User: The target is peptidylprolyl isomerase: MKSYLIFLGSVCLSLSLGANVNDGTKRKLQIGIKKRVDKCKVKSKKGDTLSVHYVGTLEDGTEIDSSYIYGEPLPVTLGYRQVIKGWEQGLMGMCEGEKRKLVIPPDLAYGTPGALPKVPPNATVIFIIELIKLVPKEELEEVDDVVIRDEL

The starting binder is: DLKEELIKKGLEELEKGFEELKKLKKDDYSELYIESYLTFLSGYKENGFPTEEASKIVENFFRKNVKKLDQ

Structure prediction before any mutation:
Amino acid sequence: MKSYLIFLGSVCLSLSLGANVNDGTKRKLQIGIKKRVDKCKVKSKKGDTLSVHYVGTLEDGTEIDSSYIYGEPLPVTLGYRQVIKGWEQGLMGMCEGEKRKLVIPPDLAYGTPGALPKVPPNATVIFIIELIKLVPKEELEEVDDVVIRDEL
Amino acid sequence: DLKEELIKKGLEELEKGFEELKKLKKDDYSELYIESYLTFLSGYKENGFPTEEASKIVENFFRKNVKKLDQ
Repeated sequence: MKSYLIFLGSVCLSLSLGANVNDGTKRKLQIGIKKRVDKCKVKSKKGDTLSVHYVGTLEDGTEIDSSYIYGEPLPVTLGYRQVIKGWEQGLMGMCEGEKRKLVIPPDLAYGTPGALPKVPPNATVIFIIELIKLVPKEELEEVDDVVIRDEL
Repeated sequence: DLKEELIKKGLEELEKGFEELKKLKKDDYSELYIESYLTFLSGYKENGFPTEEASKIVENFFRKNVKKLDQ
């Protein structure tokens, strides 16, 4: 029984309340560049699909998630709410091959509810993220229906 | 067909979770996305199916359904 199965159920429970709405006391996303790319022609933008490898931890170093556990990069499309807000912001303008460290305050991560069991309430989370593959949105639209057979 | 059954069951659970989050007007589907991706990936790996198909199913679901929300 993997902890990942709990996320589908816990999503409903986390809705008991993000009473974590803040007006101006929010901490800010911190972005560090761990590995630069010097010949970057295309930078990620809203609508692009990014295949990333990542490791996420709490501030004390406790690992909360890692793409390396399941052995494949995670595909995410920016702007489709597939990732926490800190990722949406922190992966913008990113070059293929670049590696970033994101220090993400709870308001841009899992908020007051957290993401049990791994992420406690009001946790700052830290992600080291490497962009393995960038697919611009212009290349995606012509294959939407072909990739997923429509007989389902 | 085992693959068809995995896809149907996985999409049913994904759709239920998506509808719940939509009713609550959430703007963050990250936990649902990760859980669905790993569920499909695990099922595909256990049965020897190409894992890239698993990720495309989940990615396509979110791309189509999130577009509808942003109308």

Reply: All structures and effects here come from comparing computed models, not from measurements.

User: The first mutant swaps E to K at position 20, E to F at 31 and L to I at 41. Binder E20 has no steady contact, E31 grazes target F7, Y110, G114 and A115, and L41 grazes target Y70 and E72. Is predicted binding enhanced?

Reply: No, diminished. The model cannot place the binder confidently, and no single swap can be blamed.

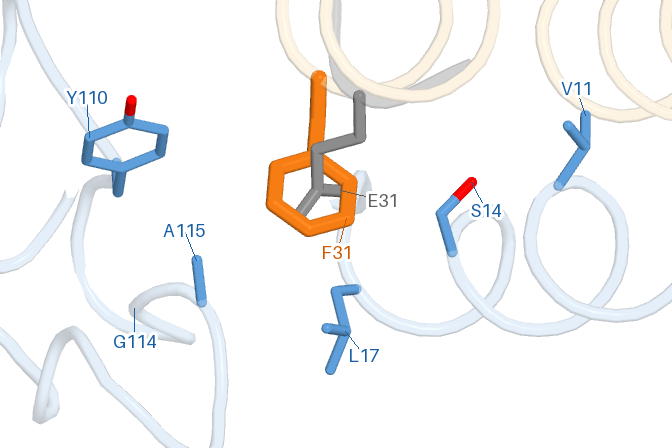
E to F at 31 near target Y110, G114 and A115, with the old side chain gray, the new orange and target residues blue. Each close-up shows one of several predicted models, with close polar atoms joined by dashes; some don't hold up in repeat predictions, and the text doesn't count them.

User: Binder L38 rests against target Y70, S55 against target P75, and E59 hydrogen-bonds to target T49 and T77. Do L to R at 38, S to K at 55 and E to Q at 59 affect binding at all?

Reply: Yes, they strengthen predicted binding, making this the working design. R38 keeps Y70, hydrogen-bonds to target Y54 and forms a salt bridge with target D65. K55 keeps P75 and pairs with target E72. Q59 hydrogen-bonds to target T77, Q82 and the P75 backbone. The binder shifts, losing its R63 bridge to target D144. Matching the target's acidic residues probably helps, though no swap is isolated.

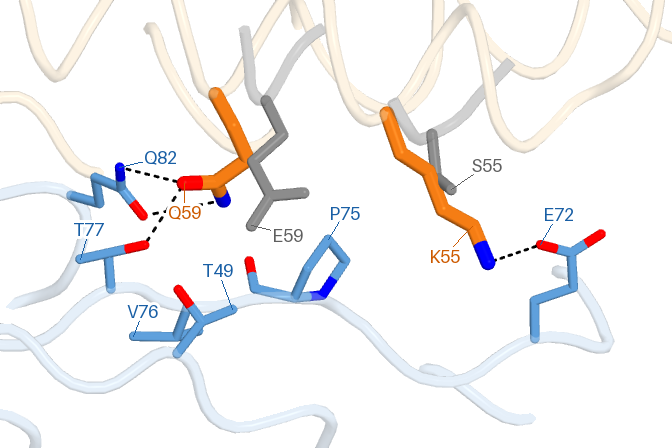
E to Q at 59 and S to K at 55, near target E72, P75, T77 and Q82.

User: What affinity change is expected from L to K at 32, a second-helix position without steady target contact?

Reply: A large predicted decrease, with no reliable placement. Leucine may support the binder's own fold, where a charge would fit poorly.

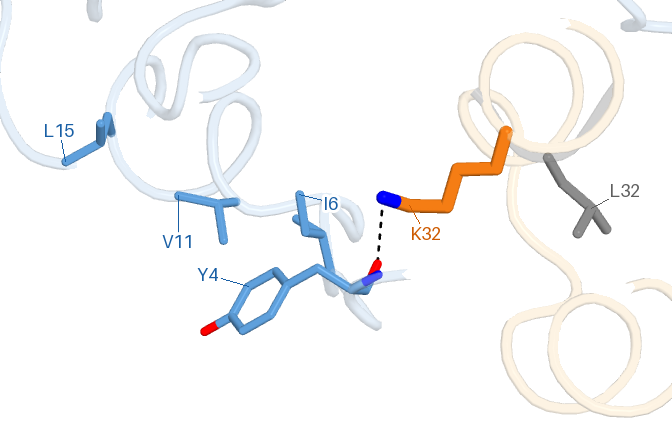
L to K at 32, near target Y4, I6, V11 and L15.

User: Binder F40 has no steady contact, F62 meets target Q82, and L69 meets target R81. Do F to N at 40, F to D at 62 and L to V at 69 enhance binding?

Reply: No, predicted binding is greatly diminished, and the binder's position becomes uncertain. Making two aromatic residues polar could damage both core and interface.

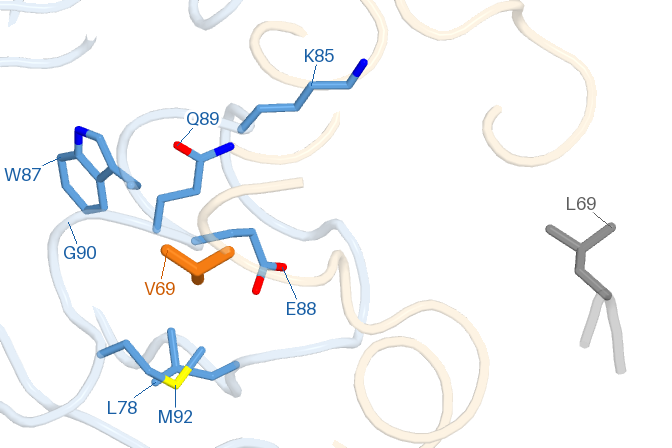
L to V at 69, overlaid on the earlier pose, near target K85, W87 and E88.

User: In the third helix, K56 lacks steady contact, K64 brushes target D144, and V66 touches target Y80. Do K to A at 56, K to Y at 64 and V to L at 66 do anything?

Reply: Yes, they weaken modelled binding. L66 keeps Y80, while A56 and Y64 hold nothing steadily. The binder shifts and its D70 pairs with target R81, but Q59 loses its hydrogen bonds to target P75 and Q82, which may explain the decline.

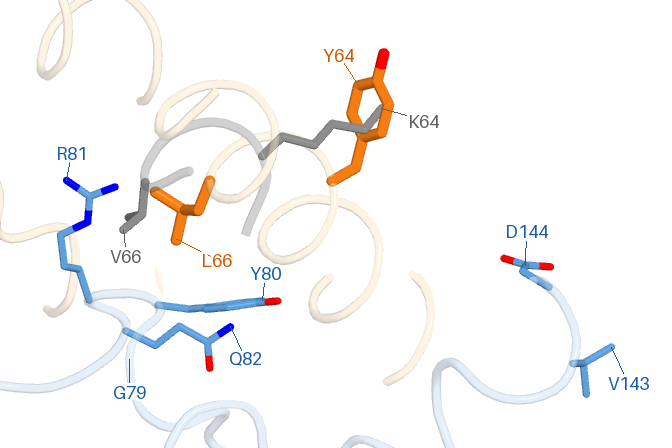
V to L at 66 and K to Y at 64, near target Y80 and D144.

User: Binder Y33 lies against target L74, P75 and Q82 and hydrogen-bonds to the P75 backbone; binder G17 and L32 lack steady contacts. What is expected from G to Y at 17, L to F at 32 and Y to G at 33?

Reply: A large drop in predicted affinity, with no dependable pose. Losing the tyrosine is a plausible cause, especially as glycine destabilizes helices, but added bulk elsewhere could contribute.

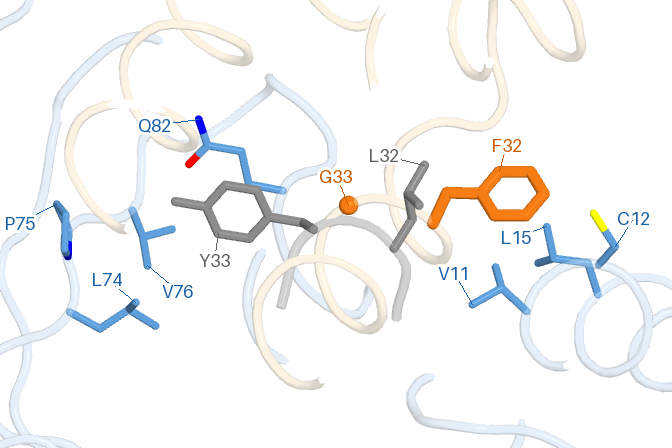
L to F at 32 and Y to G at 33, near target L15, L74, P75 and Q82.

User: Is binding enhanced by E to R at 53, a third-helix position with no steady target partner?

Reply: No, it is diminished in the prediction. R53 pairs with target E151, and binder D70 with target R81, but the pose moves. Binder Y37, K45 and Q59 lose hydrogen bonds to the target backbone at P73, Y70 and P75, apparently outweighing the gains.

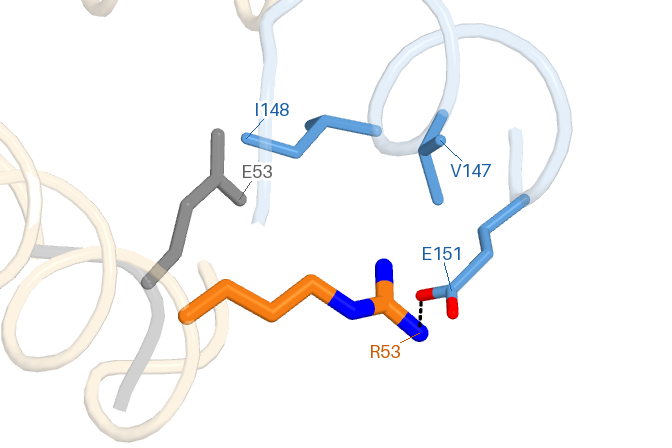
E to R at 53, near target V147, I148 and E151.

User: Binder Y33 holds target L74, P75 and Q82, and L41 now touches target E72. Do Y to L at 33 and L to R at 41 affect binding?

Reply: Yes, they sharply weaken predicted binding, leaving no trustworthy placement. Leucine cannot supply tyrosine's hydrogen bond, which may matter, though R41 could share the blame.

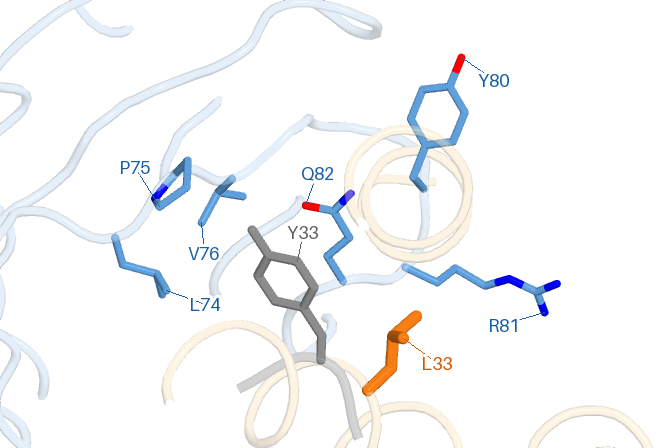
Y to L at 33, overlaid on the earlier pose, near target L74, P75 and Q82.

User: Binder T39 has no steady contact, and K64 only skims target D144. What is expected from T to W at 39 with K to Y at 64?

Reply: A large decrease in computed affinity, with the pose unresolved. The old contacts don't explain it. Y64 appeared earlier without losing the pose, so bulky W39 is the likelier suspect.

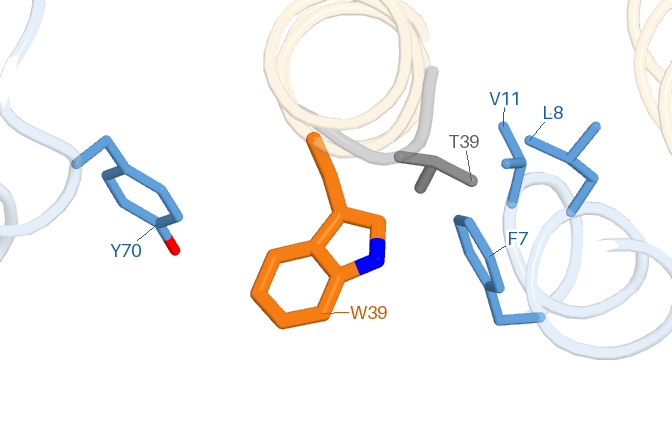
T to W at 39, overlaid on the earlier pose, near target F7, L8, V11 and Y70.

User: Does Y to Q at 33 alone, replacing the ring against target L74, P75 and Q82, enhance binding?

Reply: No, predicted binding is greatly diminished, and no convincing complex forms. Glutamine can donate a hydrogen bond, so the site probably also needs tyrosine's reach and flat ring.

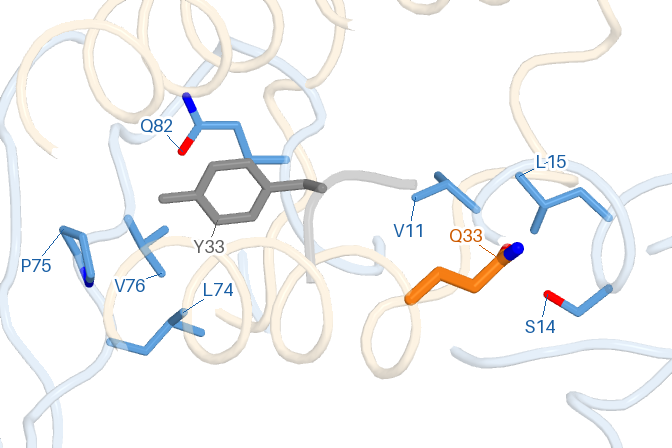
Y to Q at 33, overlaid on the earlier pose, near target L74, P75 and Q82.

User: Neither binder L21 nor E53 steadily touches the target. Do L to F at 21 and E to R at 53 do anything?

Reply: Yes, they severely weaken modelled binding, and placement is uncertain. R53 alone costs less, suggesting that F21 adds harm, perhaps by crowding the binder's helices.

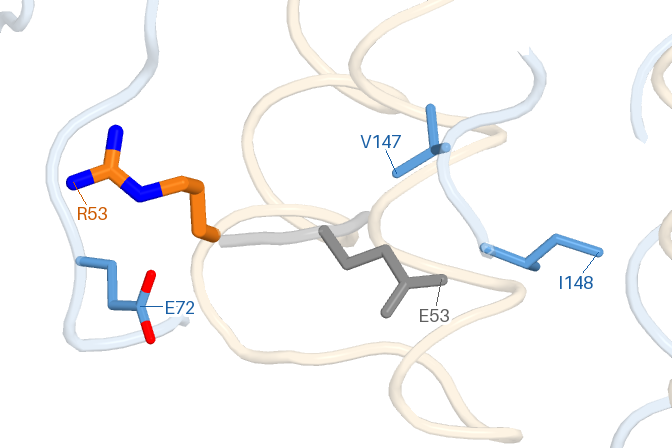
E to R at 53, overlaid on the earlier pose, near target E72, V147 and I148.

User: Binder loop residue Y29 lies against target R81, their backbones hydrogen-bonded, while E53 has no steady partner. What is expected from Y to F at 29 with E to D at 53?

Reply: An increase in predicted affinity, so this becomes the working design. F29 keeps both R81 interactions, suggesting the hydroxyl is dispensable, and D53 stays unengaged. The pose shifts and binder D70 pairs with R81, but weaker mutants gain that bridge too, so the contacts don't fully explain the improvement.

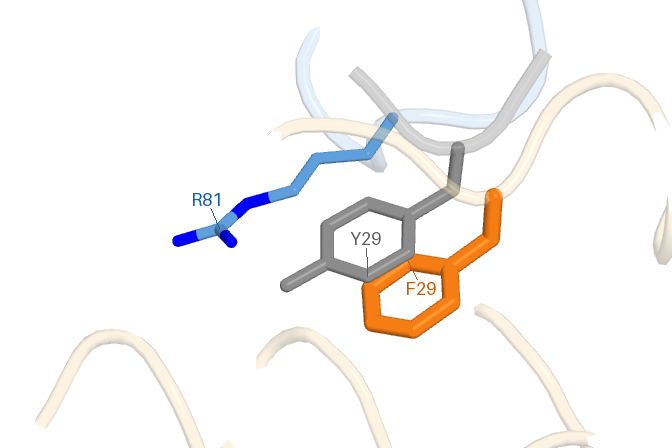
Y to F at 29, beside target R81.

User: Binder F29 holds target R81, Y33 contacts target P75 and Q82, and Q59 bonds to those two and target T77. Do F to W at 29, Y to I at 33 and Q to E at 59 enhance binding?

Reply: No, it is greatly diminished in the model, with no reliable pose. This fits the other losses of Y33, although three interface residues change together.

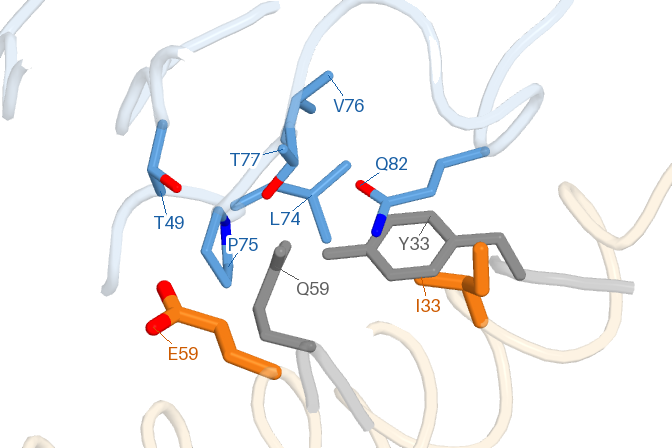
Y to I at 33 and Q to E at 59, near target P75, T77 and Q82.

User: First-helix G10 and L21 lack steady contacts, while binder R38 engages target Y54, D65 and Y70. Do G to I at 10, L to I at 21 and R to N at 38 affect binding?

Reply: Yes, they greatly weaken predicted binding. I10 stays unengaged, I21 grazes target L8, and N38 keeps only Y70. The binder shifts, and its S30, K55 and Q59 lose contacts with target I84, P75 and Q82, respectively. Losing arginine's reach and charge may contribute.

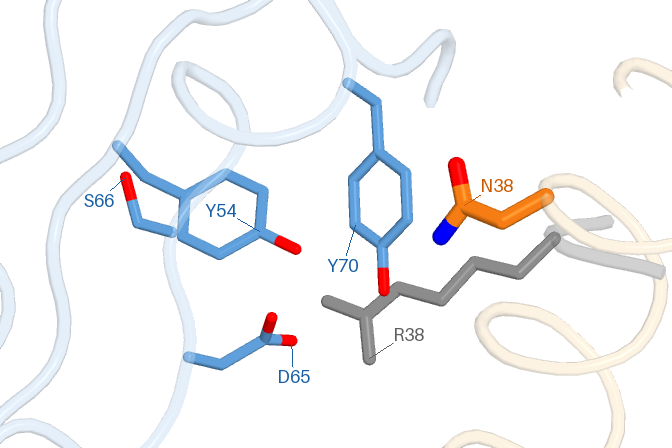
R to N at 38, near target Y54, D65, S66 and Y70.

User: What is expected from G to I at 10 alone, where glycine has no steady target contact?

Reply: A decrease in predicted affinity, smaller than with all three swaps. I10 gains no partner, while binder S30 loses target I84 and binder V66 loses target R81. The extra bulk may disturb helix packing.

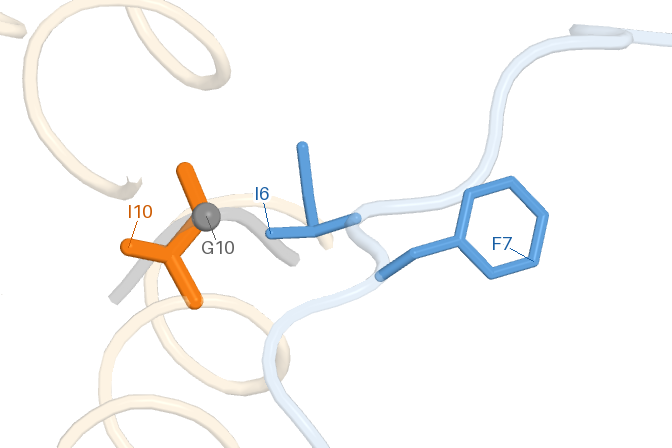
G to I at 10, near target I6 and F7.

User: Second-helix Y37 rests on target L74 and P75 and hydrogen-bonds to the target's P73 backbone. Does Y to M at 37 enhance binding?

Reply: Yes, predicted binding is enhanced, and the swap joins the working design. M37 gives up the hydrogen bond but keeps L74 and P75. The pose shifts, bringing binder T51 and K55 against target E72, although binder E52 also nears that like charge and V66 loses target R81. Flexible methionine may fit this nonpolar patch more comfortably.

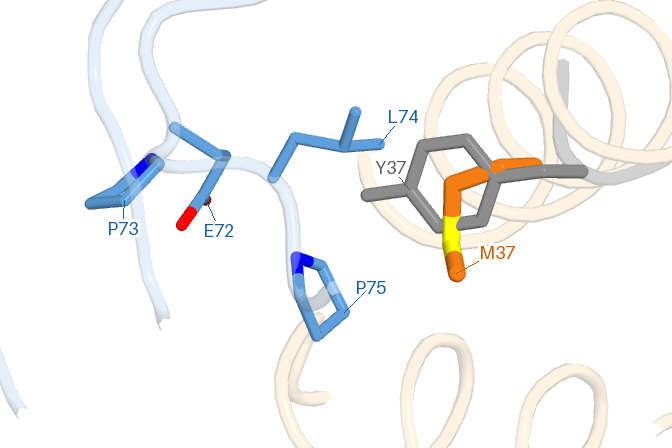
Y to M at 37, near target E72, P73, L74 and P75.

User: Which design comes out best overall?

Reply: The one carrying F29, M37, R38, D53, K55 and Q59, with a confidently modelled interface and predicted binding far better than the start: DLKEELIKKGLEELEKGFEELKKLKKDDFSELYIESMRTFLSGYKENGFPTEDAKKIVQNFFRKNVKKLDQ

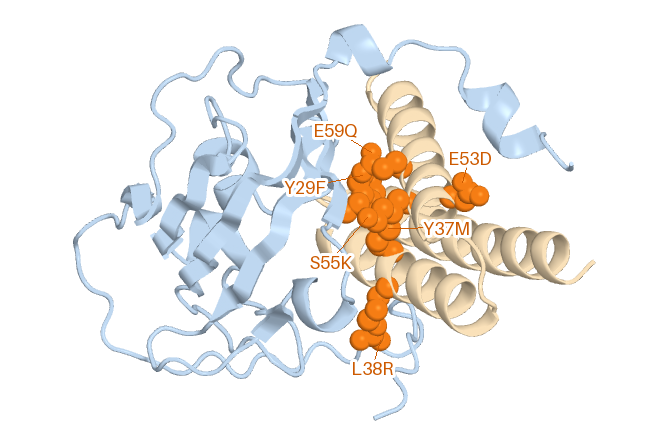
The final complex, with the target pale blue, the binder pale orange and changed side chains as orange spheres.

User: What does this target want from a binder?

Reply: The predictions favor tyrosine at 33, lying against target L74 and Q82 and bonding to the P75 backbone, with nonpolar I34 and M37 alongside. Around that center, they favor lysine at 55 for target E72, glutamine at 59 for target P75, T77 and Q82, and arginine at 38. Those three arrive together, and R38 retains only target Y70 in the final model. Binder F29 and D70 hold target R81, binder D27 pairs with target K85, and binder F62, R63 and V66 cover target Q82 and Y80.

The predictions disfavor replacing Y33, or placing lysine at 32, isoleucine at 10 or arginine at 53. Even positions without steady target contacts need care, since they may support the fold and pose.